# A minibinder for a Campylobacter DUF7768 domain

Our target is a DUF7768 domain-containing protein from Campylobacter.

Target sequence: MKETMRLVYVASPYWFANETDVLSDAVQQARSQRSYAKPDKQAKRKEKSLKETMRLVYVASPYAAFKSGKVNADFMACMVARDECRKVKEAGYIPLSPVLAFSGVFSEEQRDEVLKAGLEMLSHCSYVYFSKHPASEFSKGMDIEREYARELGISELEI

Starting binder: NIPVDIGEDILNYLHDKDQRGESISEEEYETIAKTIKENPEKVAPEFEYLYDFAERQIAYFRQ

Predicted complex (target, then binder):
Amino acid sequence: MKETMRLVYVASPYWFANETDVLSDAVQQARSQRSYAKPDKQAKRKEKSLKETMRLVYVASPYAAFKSGKVNADFMACMVARDECRKVKEAGYIPLSPVLAFSGVFSEEQRDEVLKAGLEMLSHCSYVYFSKHPASEFSKGMDIEREYARELGISELEI
Amino acid sequence: NIPVDIGEDILNYLHDKDQRGESISEEEYETIAKTIKENPEKVAPEFEYLYDFAERQIAYFRQ
């Protein structure tokens, strides 16, 4: 029997040397949160402030509407997805876009797998943001995402 | 020394801006749409979708 899909964080060398101050700050903040959450042997979990935890937001944006173009339709969808993700980031959240995550990873024949993977990603997010881009009006994929988020009780992010 | 299609030039411009993490402005999309509309014979068929794309982006800015 085929295993269900799982989320895996792919570690890669993204940061460059000229970004060391940013990396140092991020590591120091993570160490502080780790010290804050480091329990003694009493096995009692210390109360963790939810204010210190950034929230993952599933960014639902149109993809299929751009496939009518013969050249770089994937790029167009990704450009729109990046614009939407920037809005979510500026609102103080961690954006997670299936369009960006799956670009160049799945083939056209794997549309069902893409949808299943996207819904699995959605199930791990705290919020969902639905793009109001005009191309969203006829997106079947976004309709499916909206219904599933409703089933799971995942709140829409209004920004 | 191959002539470059206007559609290809527009796409390269969008790619370059996107690679720099820069957003495309409403004014830039208006210029793109106008350029395509005024020079349809200089845009290869595979780039014609850029007009509709620019118009959708402009509409989004105006919501």
């Amino acid at each position: 029997m085929k295993e269900t899909m799982r989320l895996v964080y792919v570690a890669s060398p993204y940061w460059f040397a000229n970004e060391t101050d940013v990396l140092s700050d991020a590591v120091q903040q993570a160490r502080s949160q780790r010290s804050y959450a480091k329990p003694d042997k009493q096995a009692k979990r210390k109360e963790k402030s939810l204010k210190e935890t950034m929230r993952l937001v599933y960014v639902a944006s149109p993809y299929a509407a751009f496939k009518s173009g013969k050249v770089n339709a994937d790029f167009m969808a990704c450009m729109v997805a990046r614009d939407e993700c920037r809005k979510v980031k500026e609102a103080g959240y961690i954006p997670l876009s299936p369009v960006l995550a799956f670009s160049g990873v799945f083939s056209e024949e794997q549309r069902d797998e893409v949808l299943k993977a996207g819904l699995e990603m959605l199930s791990h997010c705290s919020y969902v943001y639905f793009s109001k881009h005009p191309a969203s009006e006829f997106s079947k994929g976004m309709d499916i995402e909206r219904e599933y988020a409703r089933e799971l009780g995942i709140s829409e992010l209004e920004i | 020394n191959i002539p470059v299609d206007i559609g290809e030039d527009i796409l390269n411009y969008l790619h370059d801006k996107d690679q720099r993490g820069e957003s495309i402005s409403e004014e830039e999309y208006e210029t793109i749409a106008k350029t395509i509309k005024e020079n349809p014979e200089k845009v290869a068929p595979e780039f014609e979708y850029l007009y509709d794309f620019a118009e959708r982006q402009i509409a989004y800015f105006r919501q």

The structures and binding effects that follow, however believable, are computed rather than measured.

## Helix 3 and the target's M76

We begin with E46G and F53L in the binder's helix 3, which together probably lower affinity sharply. E46 rests against the target's V71, and F53 sits among its F66, M76, M79 and V80. After the mutations, the model cannot place the binder reliably. Glycine may loosen the helix and leucine may underfill the hydrophobic patch, but we can't separate the two. The starting design remains the incumbent.

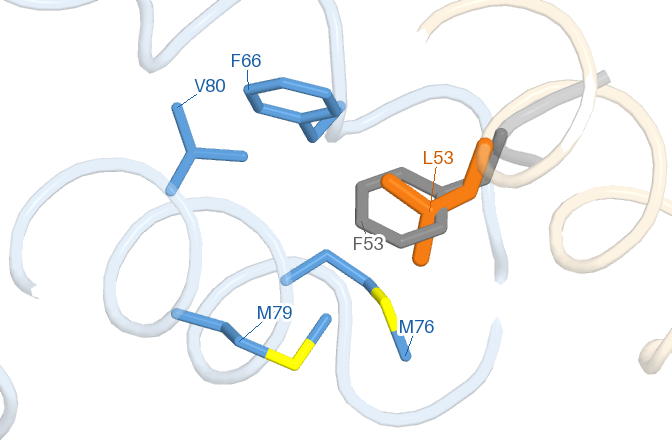
F53L overlaid on the earlier pose beside the target's F66, M76, M79 and V80, with the old side chain gray, the new one orange and target residues blue. Dashes in these pictures mark polar contacts in a single prediction; the text counts only contacts that most of the models share.

Next we model Y49V, also in helix 3, and it appears to enhance binding. Tyrosine hydrogen-bonds to the backbone of the target's V71 and touches V71 and M76. Valine keeps only M76, and the binder's E46 also leaves V71. These losses don't explain a gain, though a compact side chain may fit more easily. We carry V49 forward.

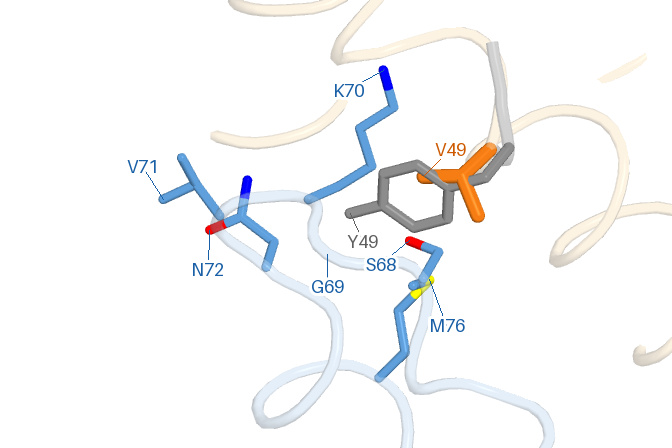
Y49V near the target's V71 and M76.

## Around the target's F75 and M79

For L11R, in helix 1, the predicted consequence is a loss of affinity. Leucine lies against the target's N72 and F75, while arginine retains just F75, and the binder's D18 shifts from F75 to M79. A long, charged side chain may suit this spot less well than a compact, greasy one. We keep leucine.

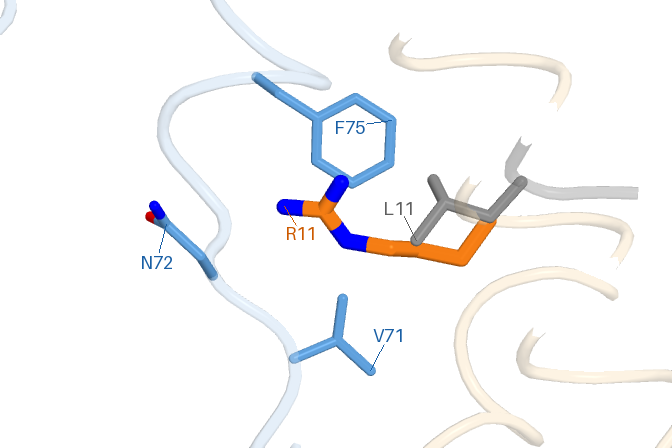
L11R beside the target's N72 and F75.

Y29W, in helix 2, is expected to weaken binding. Tyrosine only grazes the target's M79, and tryptophan presses against it more fully, so added contact is no guarantee of improvement. Perhaps the larger ring disturbs the binder's own packing. Tyrosine stays.

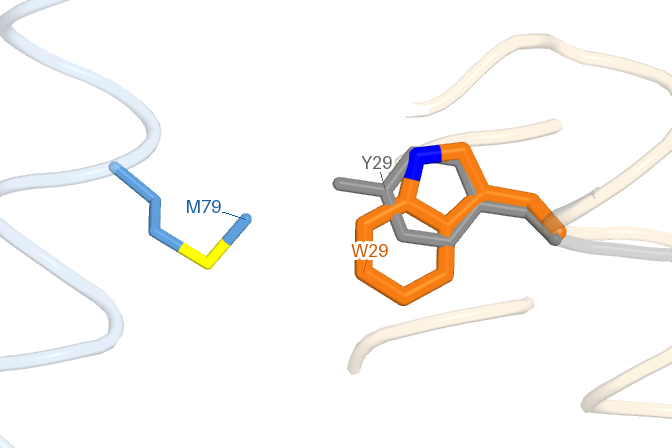
Y29W next to the target's M79.

## Along helices 3 and 2

In silico, the R56L variant's affinity improves over the incumbent. Arginine, in helix 3, hydrogen-bonds to the backbone of the target's A65; leucine gives that up and settles against its H133. Covering that ring with a nonpolar side chain may be worth more than a bond from a flexible arginine. L56 joins V49 in the incumbent.

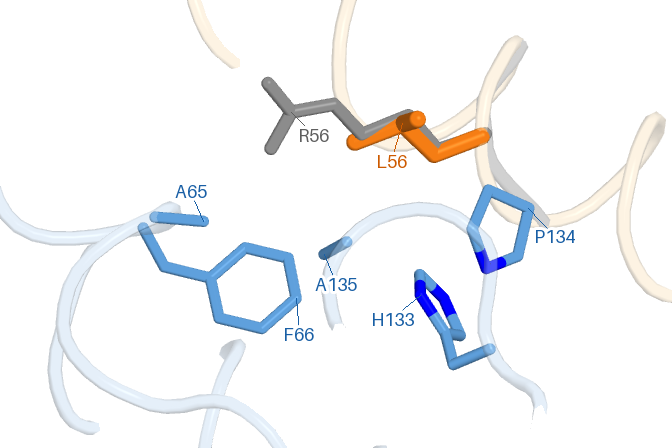
R56L with the target's A65 and H133.

F47L likely leaves complex formation about as it was. In this helix 3 position, phenylalanine and leucine both just brush the target's N72, so the ring seems to add little. The incumbent keeps F47.

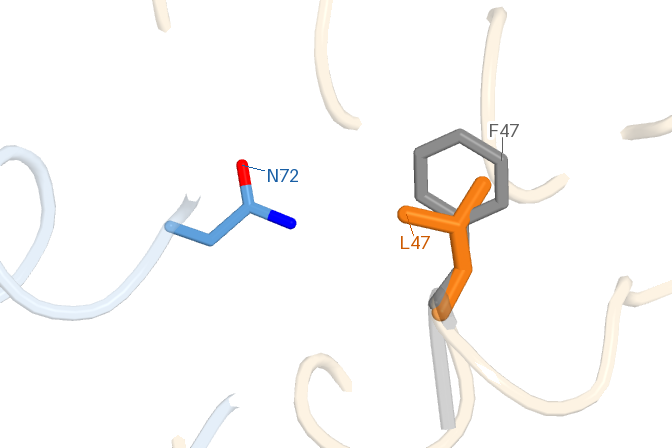
F47L near the target's N72.

Back in helix 2, the model says Y29L probably lowers affinity a great deal. The light touch on the target's M79 disappears, and the interface rearranges. The binder's I24 gains the target's M79 and E46 gains S68 and V71, while L11 loses N72, F53 loses V80 and L56 loses H133. Since tryptophan also falls short, I infer that tyrosine's particular shape helps position the binder, and we retain it.

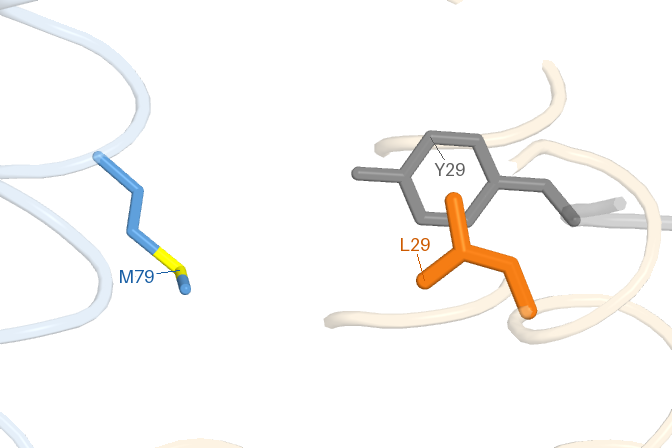
Y29L and the target's M79.

Now we model F53V on its own, and it appears to impair binding severely. In the incumbent, the ring lies against the target's F66, M76 and V80; with valine, no dependable arrangement emerges. Valine is much smaller and less comfortable in a helix, so it plausibly leaves this patch uncovered. F53 stays.

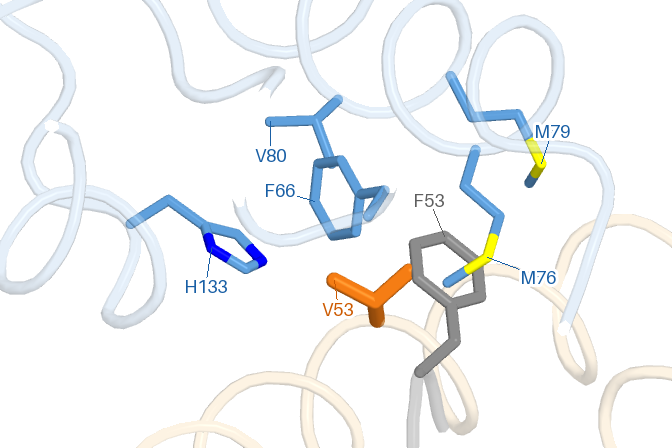
F53V among the target's F66, M76, M79 and V80.

With F47R, the computed effect on complex formation is a large loss. Phenylalanine hardly reaches the target's N72, yet arginine leaves the binding mode uncertain. Because leucine is tolerated, the position may need a hydrophobic residue to support the binder's fold. We leave it unchanged.

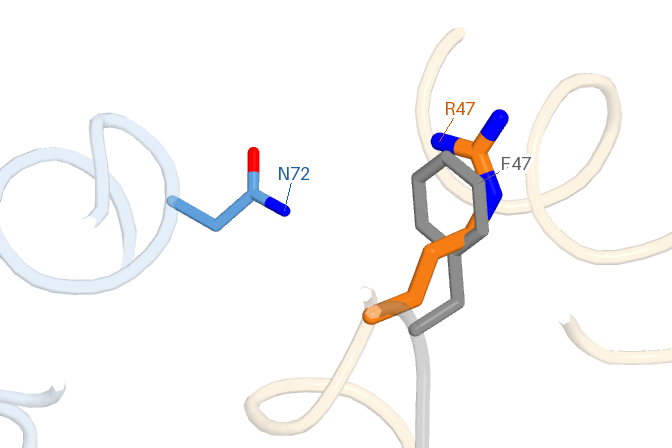
F47R superimposed on the earlier pose, near the target's N72.

## Helix 1 and the target's R82

D18T is expected to weaken binding greatly. Aspartate forms a salt bridge with the target's R82 and touches F75 and M79. Threonine merely leans against R82, having no charge to pair with it. We keep the aspartate.

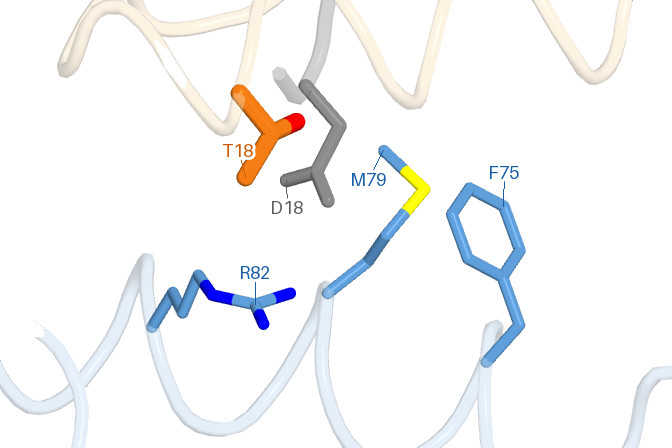
D18T with the target's F75, M79 and R82.

What about D18E? In silico, its affinity falls far below the incumbent's. Glutamate preserves the salt bridge and the M79 contact, but loses the target's F75. Elsewhere, the binder's V49 picks up the target's V71, while L11 loses N72 and L56 loses H133. Together, the two variants suggest that both the charge and the short reach of D18 matter, and it stays.

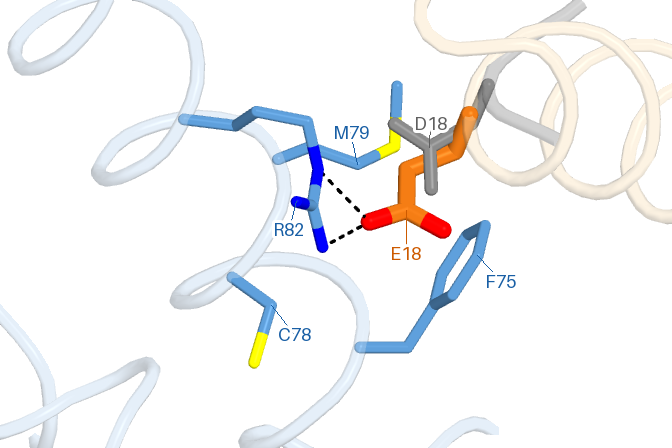
D18E with the target's F75, M79 and R82.

## The length of helix 3

Y60L likely disfavors complex formation strongly. Tyrosine hydrogen-bonds to the target's E84 and K87 and nestles against E84, K132, H133 and P134. Leucine has neither the hydroxyl nor the broad ring, and the model finds no convincing placement. The incumbent stands.

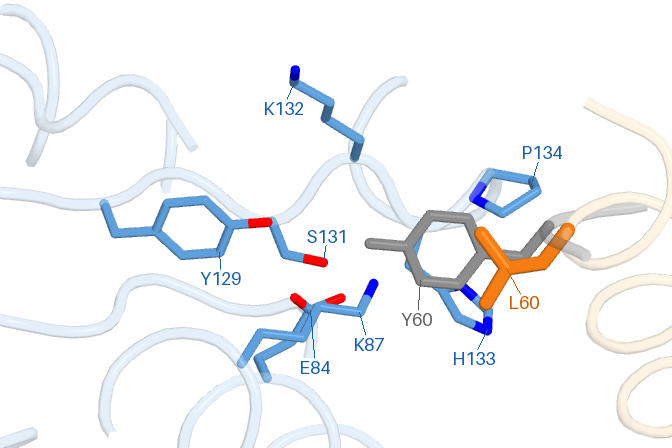
Y60L among the target's E84, K87, K132, H133 and P134.

Taken together, V49T and F53I probably lower modeled affinity steeply. V49 touches the target's M76, and F53 covers F66, M76 and V80; the double mutant has no trustworthy docked position. Threonine adds polarity at a greasy site and isoleucine removes the ring. That echoes F53V, but we can't apportion the effect, and we adopt neither.

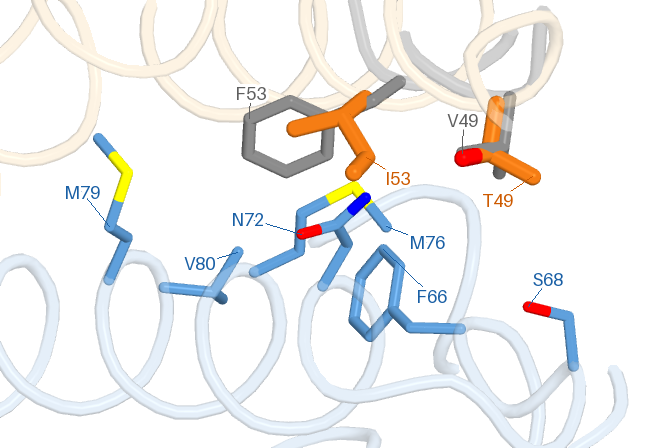
F53I and V49T overlaid on the earlier pose, near the target's F66, M76 and V80.

We turn to Q57G, which appears in the model to impair binding heavily. Glutamine hydrogen-bonds to the target's H133. Glycine cannot make that side-chain bond and may destabilize the helix, and the complex becomes uncertain. Q57 remains.

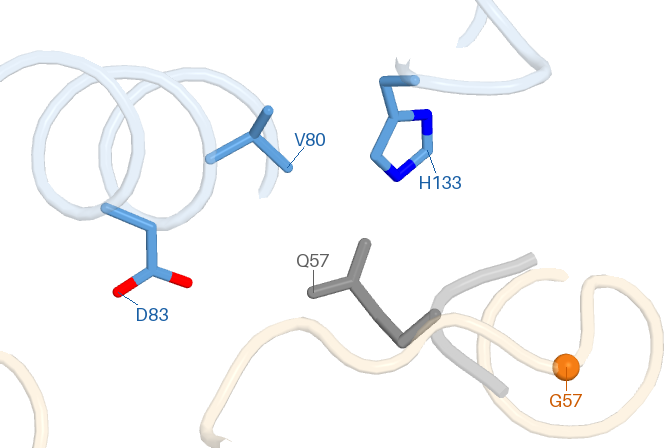
Q57G superimposed on the earlier pose, with the target's V80, D83 and H133.

For Q57F, the predicted consequence is a major loss, again without a reliable bound structure. Phenylalanine supplies bulk but cannot replace the hydrogen bond to the target's H133. That missing bond is what these substitutions share, so it probably matters. We keep glutamine.

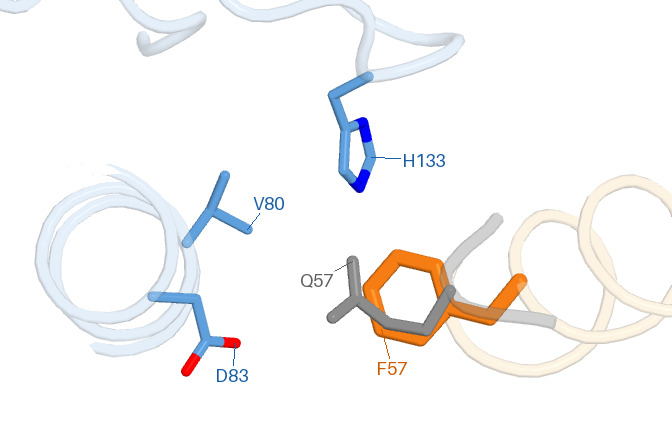
Q57F overlaid on the earlier pose, with the target's V80, D83 and H133.

The pair E46T and L50F is expected to weaken binding drastically. In the incumbent, E46 only skims the target's N72, and L50 its M76, yet the variant cannot be docked with confidence. Such faint contacts don't explain the result, and either mutation could be responsible. Both are dropped.

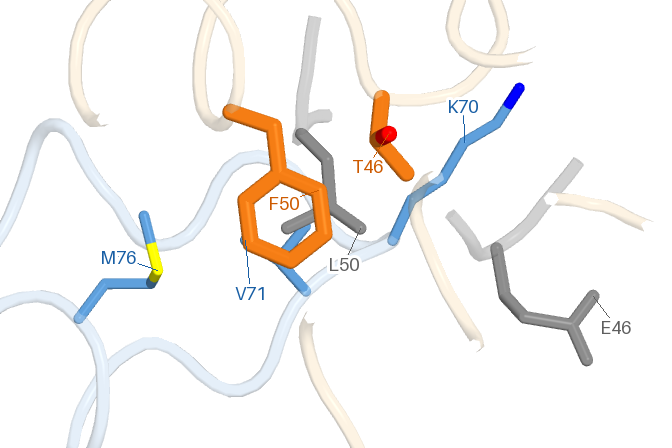
L50F and E46T near the target's K70, V71 and M76.

In silico, the Y60V variant's affinity declines dramatically. Valine still touches the target's H133 and P134, but loses K132 and the hydrogen bonds to E84 and K87. At the helix's other end, the binder's E46 and F47 meet the target's V71 and V49 meets S68, while in helix 1, L11 loses N72. As with leucine, a purely aliphatic side chain seems a poor match for this partly charged site. Tyrosine stays.

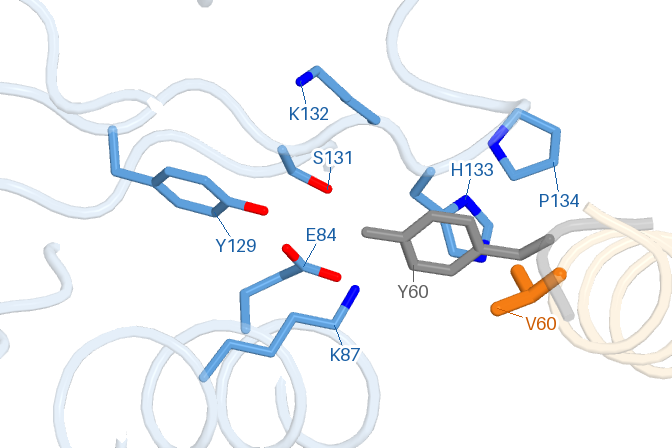
Y60V among the target's E84, K87, K132, H133 and P134.

## Helix 1 and the adjoining loop

H15K in helix 1, combined with I24M in the following loop, likely favors complex formation. Lysine lies against the target's F75 as histidine did, and methionine grazes its M79 as isoleucine did. What is new is a hydrogen bond from the binder's S23 to the target's D83. The loop may settle more favorably, but neither mutation can claim the credit alone. We carry both forward.

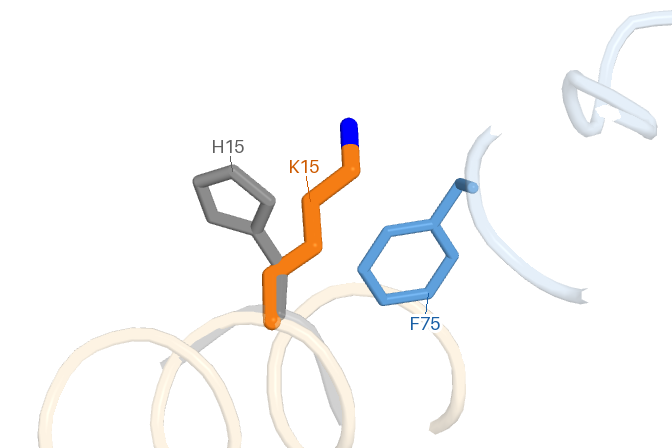
H15K beside the target's F75.

## The whole interface

That incumbent is our best design overall. It carries H15K, I24M, Y49V and R56L, and is predicted to bind far better than the start, with a confidently modeled interface.

Final binder: NIPVDIGEDILNYLKDKDQRGESMSEEEYETIAKTIKENPEKVAPEFEVLYDFAELQIAYFRQ

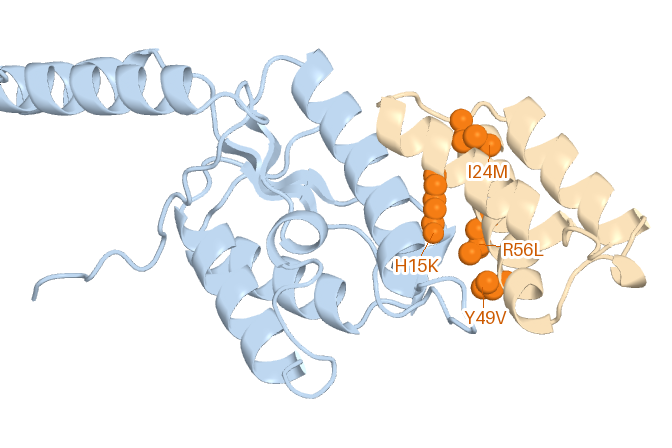
The final complex, with the target pale blue, the binder pale orange and side chains that differ from the start as orange spheres.

So what does this target want? The predictions favor covering its hydrophobic surface from two helices. From helix 1, the binder's L11, L14 and K15 gather around the target's F75, with L14 also reaching M79. From helix 3, a large aromatic at 53 spans the target's F66, M76, M79 and V80, a compact hydrophobe at 49 meets M76, and leucine at 56 lies against H133.

They also favor precise polar partners: a short acid at binder position 18 for the target's R82, glutamine at 57 for H133, and tyrosine at 60 for E84 and K87. The binder's G21 backbone and S23 add hydrogen bonds to the target's R86, S23 to D83, and Q63 to the K132 backbone, though none of these binder residues is mutated here.

Finally, the predictions argue against shrinking the binder's F53 or Y60, lengthening or neutralizing D18, removing the amide of Q57, or placing arginine at 11 or 47. They also counsel care with residues that scarcely meet the target: position 29 prefers tyrosine to both tryptophan and leucine, and position 47 seems to need a hydrophobic side chain.